# Nanobody mutants against an Xre/MbcA/ParS-like antitoxin protein

An arginine with a long, positively charged side chain marked the site, on a helix that also carried glutamines, an alanine and a leucine. The target was an antitoxin Xre/MbcA/ParS-like toxin-binding domain-containing protein from Gammaproteobacteria, and the binder was a 122-residue nanobody. All structures and binding outcomes were predicted by a model, not measured.

Target sequence: MAIGSWTPEKEKVTLSIDTQWLQQCIALSRSDKLELLPAPFSEEEQQKYAVFMRVAPEQWQAAVANFSNDELVDLIRFFTRAEKLISGWDAGKESPAIWINKALRKRGEKLSRDMLLWIRANTDNRFIPNGGL

Starting nanobody: EVQLLESGGGEVQPGGSLRLSCAASGSTADFGISSWYRQAPGKQREWVSTIFENGNTAYAESVKGRFTISRDNAKNTLYLQMSSLRAEDTAVYYCARFEMYPNGGTGSYEYWGQGTLVTVKP

Predicted complex (target, then binder):
Amino acid sequence: MAIGSWTPEKEKVTLSIDTQWLQQCIALSRSDKLELLPAPFSEEEQQKYAVFMRVAPEQWQAAVANFSNDELVDLIRFFTRAEKLISGWDAGKESPAIWINKALRKRGEKLSRDMLLWIRANTDNRFIPNGGL
Amino acid sequence: EVQLLESGGGEVQPGGSLRLSCAASGSTADFGISSWYRQAPGKQREWVSTIFENGNTAYAESVKGRFTISRDNAKNTLYLQMSSLRAEDTAVYYCARFEMYPNGGTGSYEYWGQGTLVTVKP
């Protein structure tokens, strides 16, 4: 039985954010089925992906580099809801929604007012939106 | 060129049962999310049920315990088994199937059928 990137031994294991998984998250966001979380993911997948709630901003910036602005907004919406709806995905100040919004802002883009209001209504995480959204 | 065609609608007495089918034809598409919706006269379309790629299902509260979504991947067909039908279930029922991994990352691509009418007699 292979144990994935999780290992108790000293060797550092760098987890790579899977582009196909992000595409799945985008599709879920666009399908308007976020309130059905965690149903799209098995318990194994929920545990597997939970580690990404705490990865460095640089990893998120790299992972989303090739996604469009609309896709970044889709991911922000996804992680806003997933953090609350999936056990073990609470991210606090390390939330992917924060890092992906920073990637969006580095492109010179901003979330719309309607999206900011939606985020504030749809999370208990006081770090989302982070700062001057 | 994917086409979805619903069938199985009709008139039924309260407490009765119907099975709706949604057959997909045309070029293959990789459907990761398949749903039923319904629209009663004068109302907005409402979500009924969804089945995900992993086989997990979800239901609107109004139909839980009475409706069952399923699929047959070999026939590329989505089903809705409806039982204990009530007058408020009268609606046009629509099949919607969503492409999970669109090539090139462009746009959402959701396919809809034309609908099948279910009438539960008062």

Numbering ran sequentially along each chain, with no antibody scheme. At the start, the binder's CDR3 lay against target Gln24, Ala27, Arg30 and Ser31, and CDR1 touched Leu28. CDR2 and the framework covered target Leu28, Lys33, Leu36, Ala39 and Pro40.

## CDR3 beside target Arg30

G107R replaced a CDR3 glycine that only grazed target Arg30. The mutant ranked better and became the running best. Arg107 made no more contact than the glycine had, so the contacts did not explain the gain.

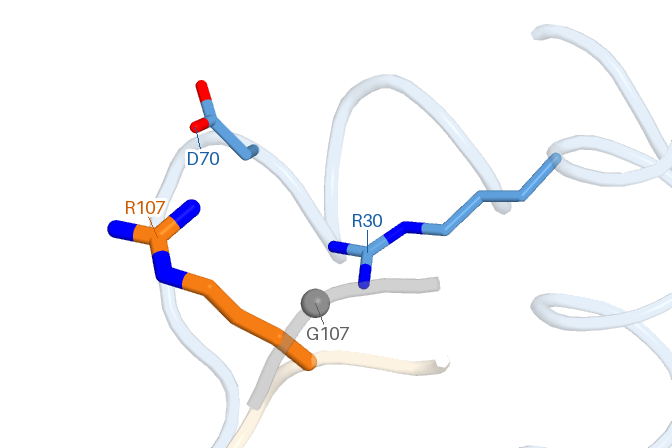
G107R beside target Arg30 and Asp70, with the old residue in gray, the new one in orange and the target's residues in blue. In every panel, a dashed line is a polar contact in that particular model; the text counts only contacts that most of the models share.

T106S removed a methyl group from a CDR3 threonine that rested on target Glu71 and hydrogen-bonded to Arg30 through its backbone. Predicted binding was much stronger, and the mutation was kept. Ser106 retained the backbone bond but left Glu71. Elsewhere, binder Met100 reached target Ile26, binder Asn56 moved from target Ala39 to Pro40, and binder Ala58 left target Leu36. Removing threonine's branch may have let the nanobody settle differently.

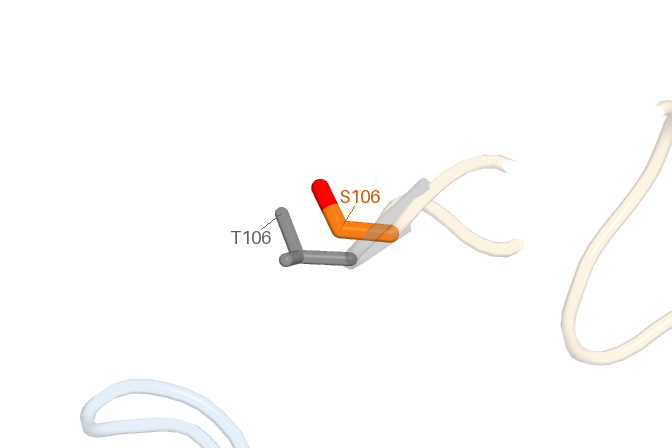
T106S, with the old binder laid onto the new pose.

## CDR1, CDR3 and the target helix

I33T put a smaller, polar residue in place of a CDR1 isoleucine that lay against target Ala27 and Leu28. By the model, this mutant was far less likely to bind, and Ile33 stayed. No reliable pose emerged, though a hydroxyl plausibly suited that nonpolar surface poorly.

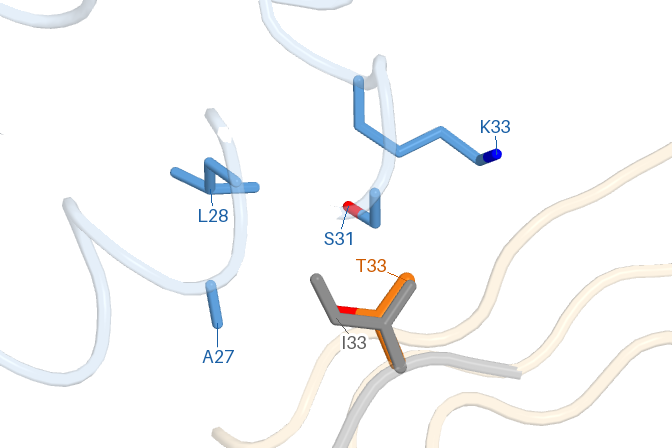
I33T laid onto the earlier design's pose, with target Ala27, Leu28, Ser31 and Lys33.

S106D placed a negative charge where the binder's serine had made a backbone hydrogen bond to target Arg30. It ranked far worse and was dropped. Asp106 found no lasting contact, and hydrogen bonds from binder Tyr101 to target Glu71 and from binder Ser108 to target Arg30 disappeared. Repulsion from the target's acidic Asp70 and Glu71 was a likely cause.

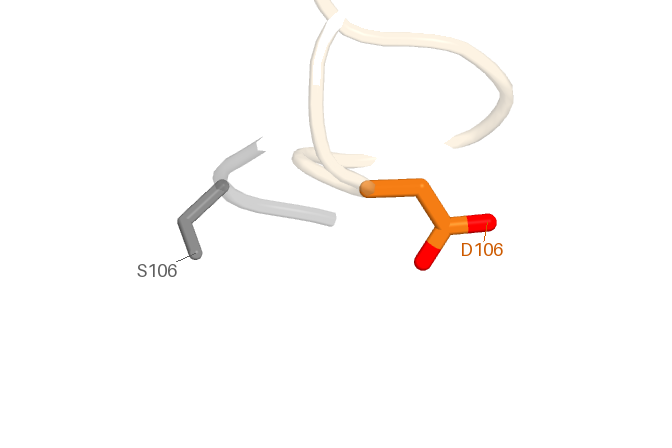
S106D, with the old binder superimposed on the new pose.

M100Y exchanged a CDR3 methionine touching target Ile26 and Ala27 for tyrosine. The mutant outperformed the running best in silico and replaced it. Tyr100 kept both contacts, added target Gln23 and Arg30, and hydrogen-bonded to Glu71, which binder Tyr101 released. Binder Phe31 also settled against target Gln20, Gln23 and Gln24. Broader coverage of the helix probably helped.

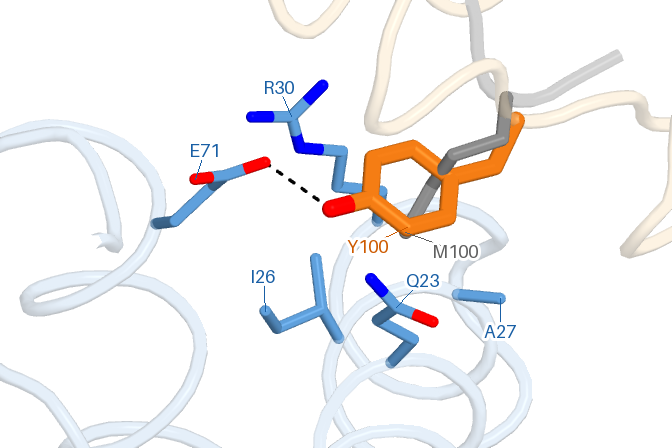
M100Y with target Gln23, Ile26, Ala27, Arg30 and Glu71.

The next mutant combined F31L, E53F, Y100M and P102F. Binder Phe31 had touched those three glutamines, Tyr100 had spanned the helix and target Glu71, and Pro102 had met target Gln23. Glu53, in CDR2, had lacked a steady partner. The combination ranked better and was carried forward. Phe53 now lay on target Gln24 and Leu28, Leu31 kept only Gln24, Met100 kept Ala27 and Arg30, and Phe102 touched Gln23. Binder Ser108 gained target Arg30, while binder Ile33 left target Leu28. The new aromatic contact may have outweighed the losses, but no mutation could be credited alone.

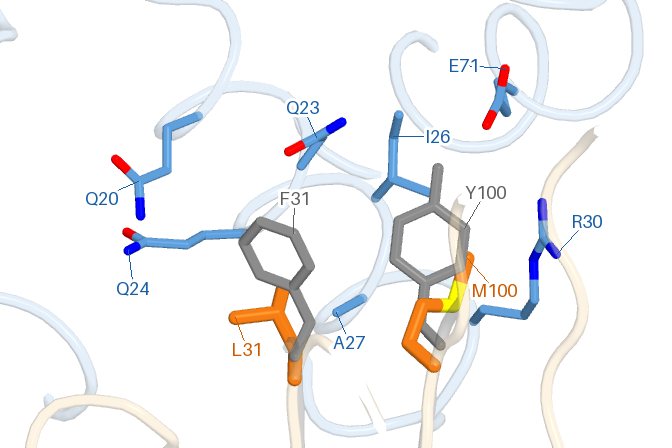
Y100M and F31L with target Gln20, Gln23, Gln24, Ile26, Ala27, Arg30 and Glu71.

L31F, F53N, M100G and F102P changed the same binder positions, which together had covered target Gln23, Gln24, Ala27, Leu28 and Arg30. Predicted binding was far weaker, and the running best stood. Phe31, Asn53 and Pro102 held no stable contacts, and Gly100 offered only a backbone hydrogen bond to target Arg30. Binder Ser106 lost its hydrogen bonds, although Ile33 and Tyr101 picked up contacts on the helix. The combined loss of nonpolar packing was the probable cost.

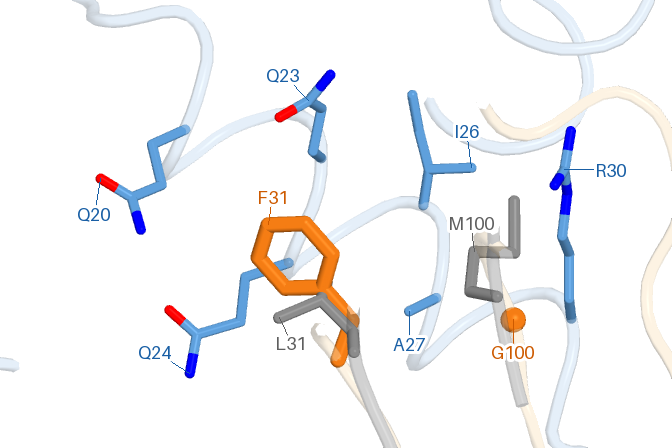
M100G and L31F with target Gln20, Gln23, Gln24, Ile26, Ala27 and Arg30.

## The middle of CDR3

S106N altered the binder serine that by then hydrogen-bonded to target Arg30 and Glu71 and leaned on the latter. The mutant ranked about the same, so serine stayed. Asn106 bonded to target Gln23 and Glu71, and through its backbone to Arg30. Contacts came and went elsewhere, and the extra bond apparently brought no net benefit.

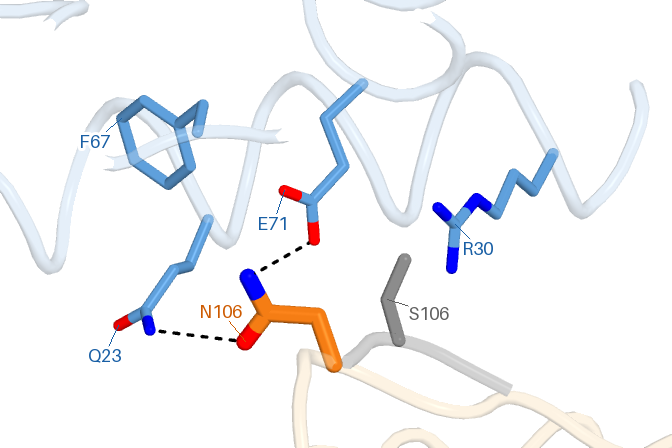
S106N with target Gln23, Arg30, Phe67 and Glu71.

N103S shortened a CDR3 asparagine with no regular partner on the target. Predicted binding was essentially unchanged, and the mutation was not kept. Ser103 found no partner either, which suggested a position outside the interface.

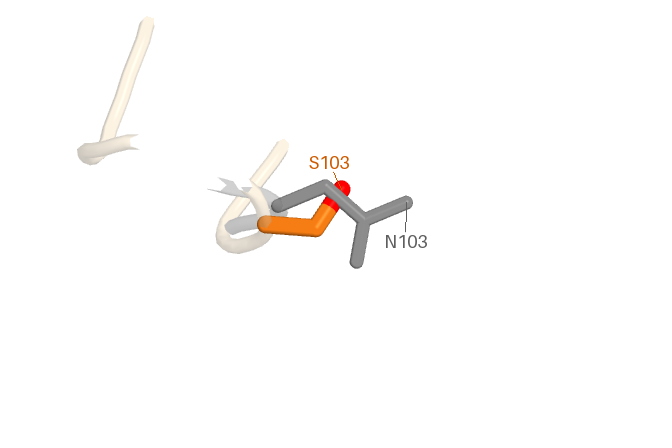
N103S in the binder's CDR3.

S106G removed the side chain of the binder serine bonded to target Arg30 and Glu71. In silico, the mutant roughly matched the running best without displacing it. Gly106 only brushed those residues, while the backbone of binder Gly105 bonded to target Ser68. Either serine's bonds mattered little or the new one compensated.

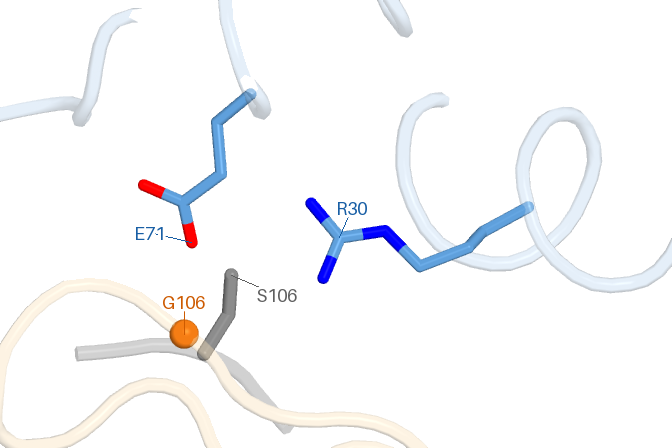
S106G with target Arg30 and Glu71.

## CDR2 on the nonpolar patch

F52Y added a hydroxyl to the CDR2 ring that sat among target Leu28, Leu36, Ala39 and Pro40. The mutant underperformed in silico and was set aside. Tyr52 kept the other contacts but lost target Leu36, as did binder Thr50, and binder Ser108 left target Arg30. Burying a hydroxyl without a partner is costly, so the ring may have shifted.

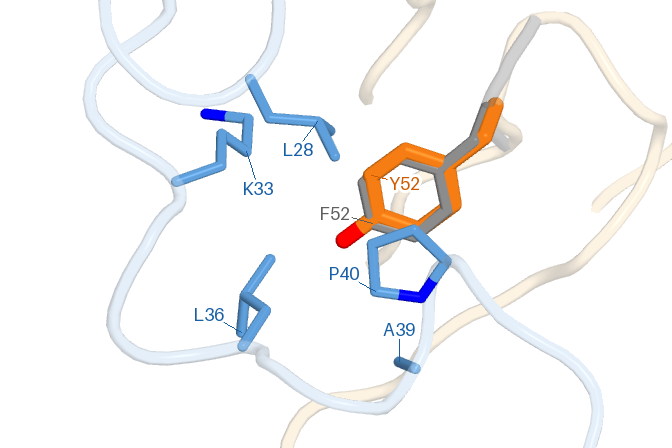
F52Y with target Leu28, Lys33, Leu36, Ala39 and Pro40.

## CDR3 and CDR2 along the helix

S108A took the hydroxyl from a CDR3 serine resting against target Arg30. The model found binding about equally likely, and Ser108 remained. Alanine made the same contact, so the hydroxyl seemed dispensable.

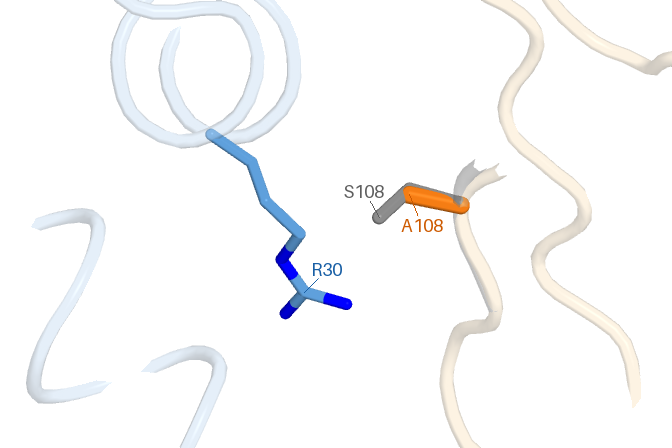
S108A with target Arg30.

S106M swapped the binder serine bonded to target Arg30 and Glu71 for a long, flexible side chain. It ranked roughly level and was not adopted. Met106 reached target Gln23, Ile26, Phe67 and Glu71, with backbone bonds to Arg30 and Glu71. Among other shifts, binder Met100 and Ser108 left target Arg30, perhaps offsetting the added packing.

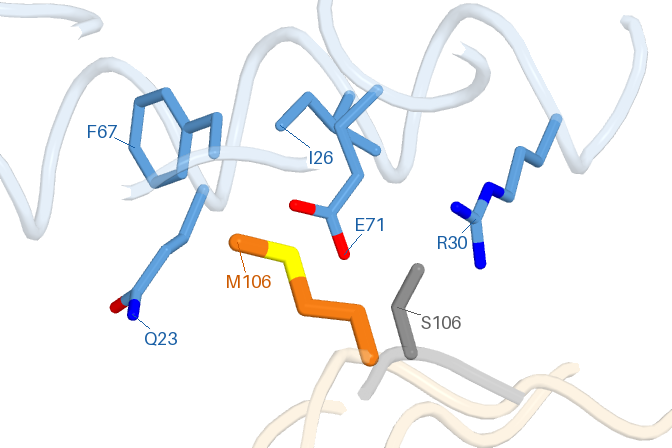
S106M with target Gln23, Ile26, Arg30, Phe67 and Glu71.

F53L, N54V, F102T and S106D came together. Binder Phe53 had covered target Gln24 and Leu28, Asn54 had bonded to the backbone of Pro40, Phe102 had touched Gln23, and Ser106 had bonded to Arg30 and Glu71. The mutant ranked far worse and was discarded. Leu53 kept only target Gln24, Val54 lost the hydrogen bond, and Thr102 still met Gln23. Asp106 lay against target Asp70. Charge repulsion fitted the earlier S106D result, though the other mutations could have contributed.

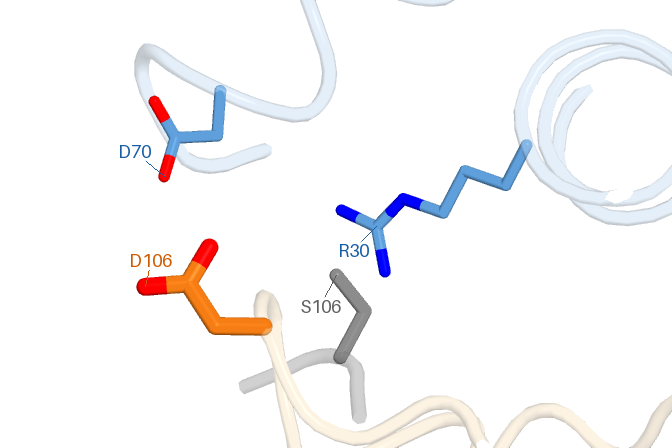
S106D with target Arg30 and Asp70, the old binder laid onto the new pose.

F98T removed a CDR3 ring that stretched across target Ala27, Arg30 and Ser31. Predicted binding was weaker, so Phe98 stayed. Thr98 reached only Ser31, and binder Thr50 lost target Leu36. Threonine was probably too short to cover that face of the helix.

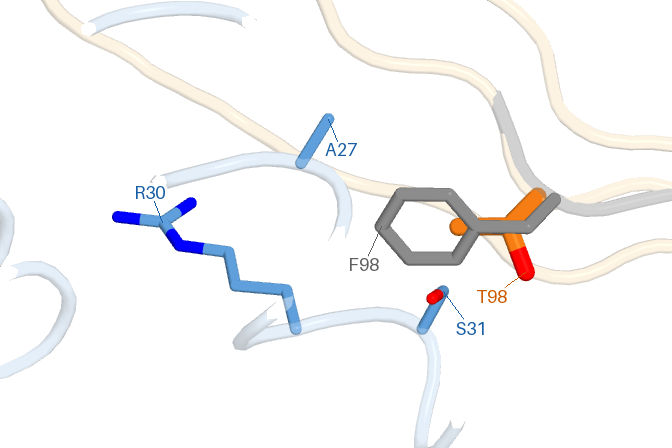
F98T with target Ala27, Arg30 and Ser31.

## The whole interface

The best design overall carried F31L, E53F, P102F, T106S and G107R. It ranked far better than the start, with a confidently predicted interface.

Final nanobody: EVQLLESGGGEVQPGGSLRLSCAASGSTADLGISSWYRQAPGKQREWVSTIFFNGNTAYAESVKGRFTISRDNAKNTLYLQMSSLRAEDTAVYYCARFEMYFNGGSRSYEYWGQGTLVTVKP

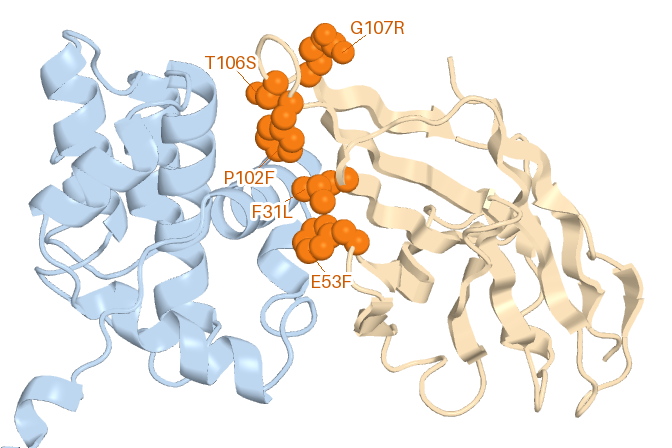
The final complex, with the target pale blue, the binder pale orange and the side chains that differ from the start as orange spheres.

The predictions favored nonpolar coverage of the target helix and the patch beside it. Binder Phe52 suited target Leu28, Leu36, Ala39 and Pro40, binder Phe98 suited target Ala27, Arg30 and Ser31, and isoleucine was preferred at binder position 33. Leu31, Phe53, Met100 and Phe102 were supported as a group, and tyrosine also did well at 100. Around them, binder Tyr37 hydrogen-bonded to target Lys33, and binder Asn54 and Asn56 to the backbone of target Pro40.

In CDR3, the model preferred arginine to glycine at 107 and accepted serine, asparagine, glycine or methionine at 106. It disfavored threonine at binder positions 33, 98 and 106, a hydroxyl on the ring at 52, and aspartate at 106, near the target's Asp70 and Glu71.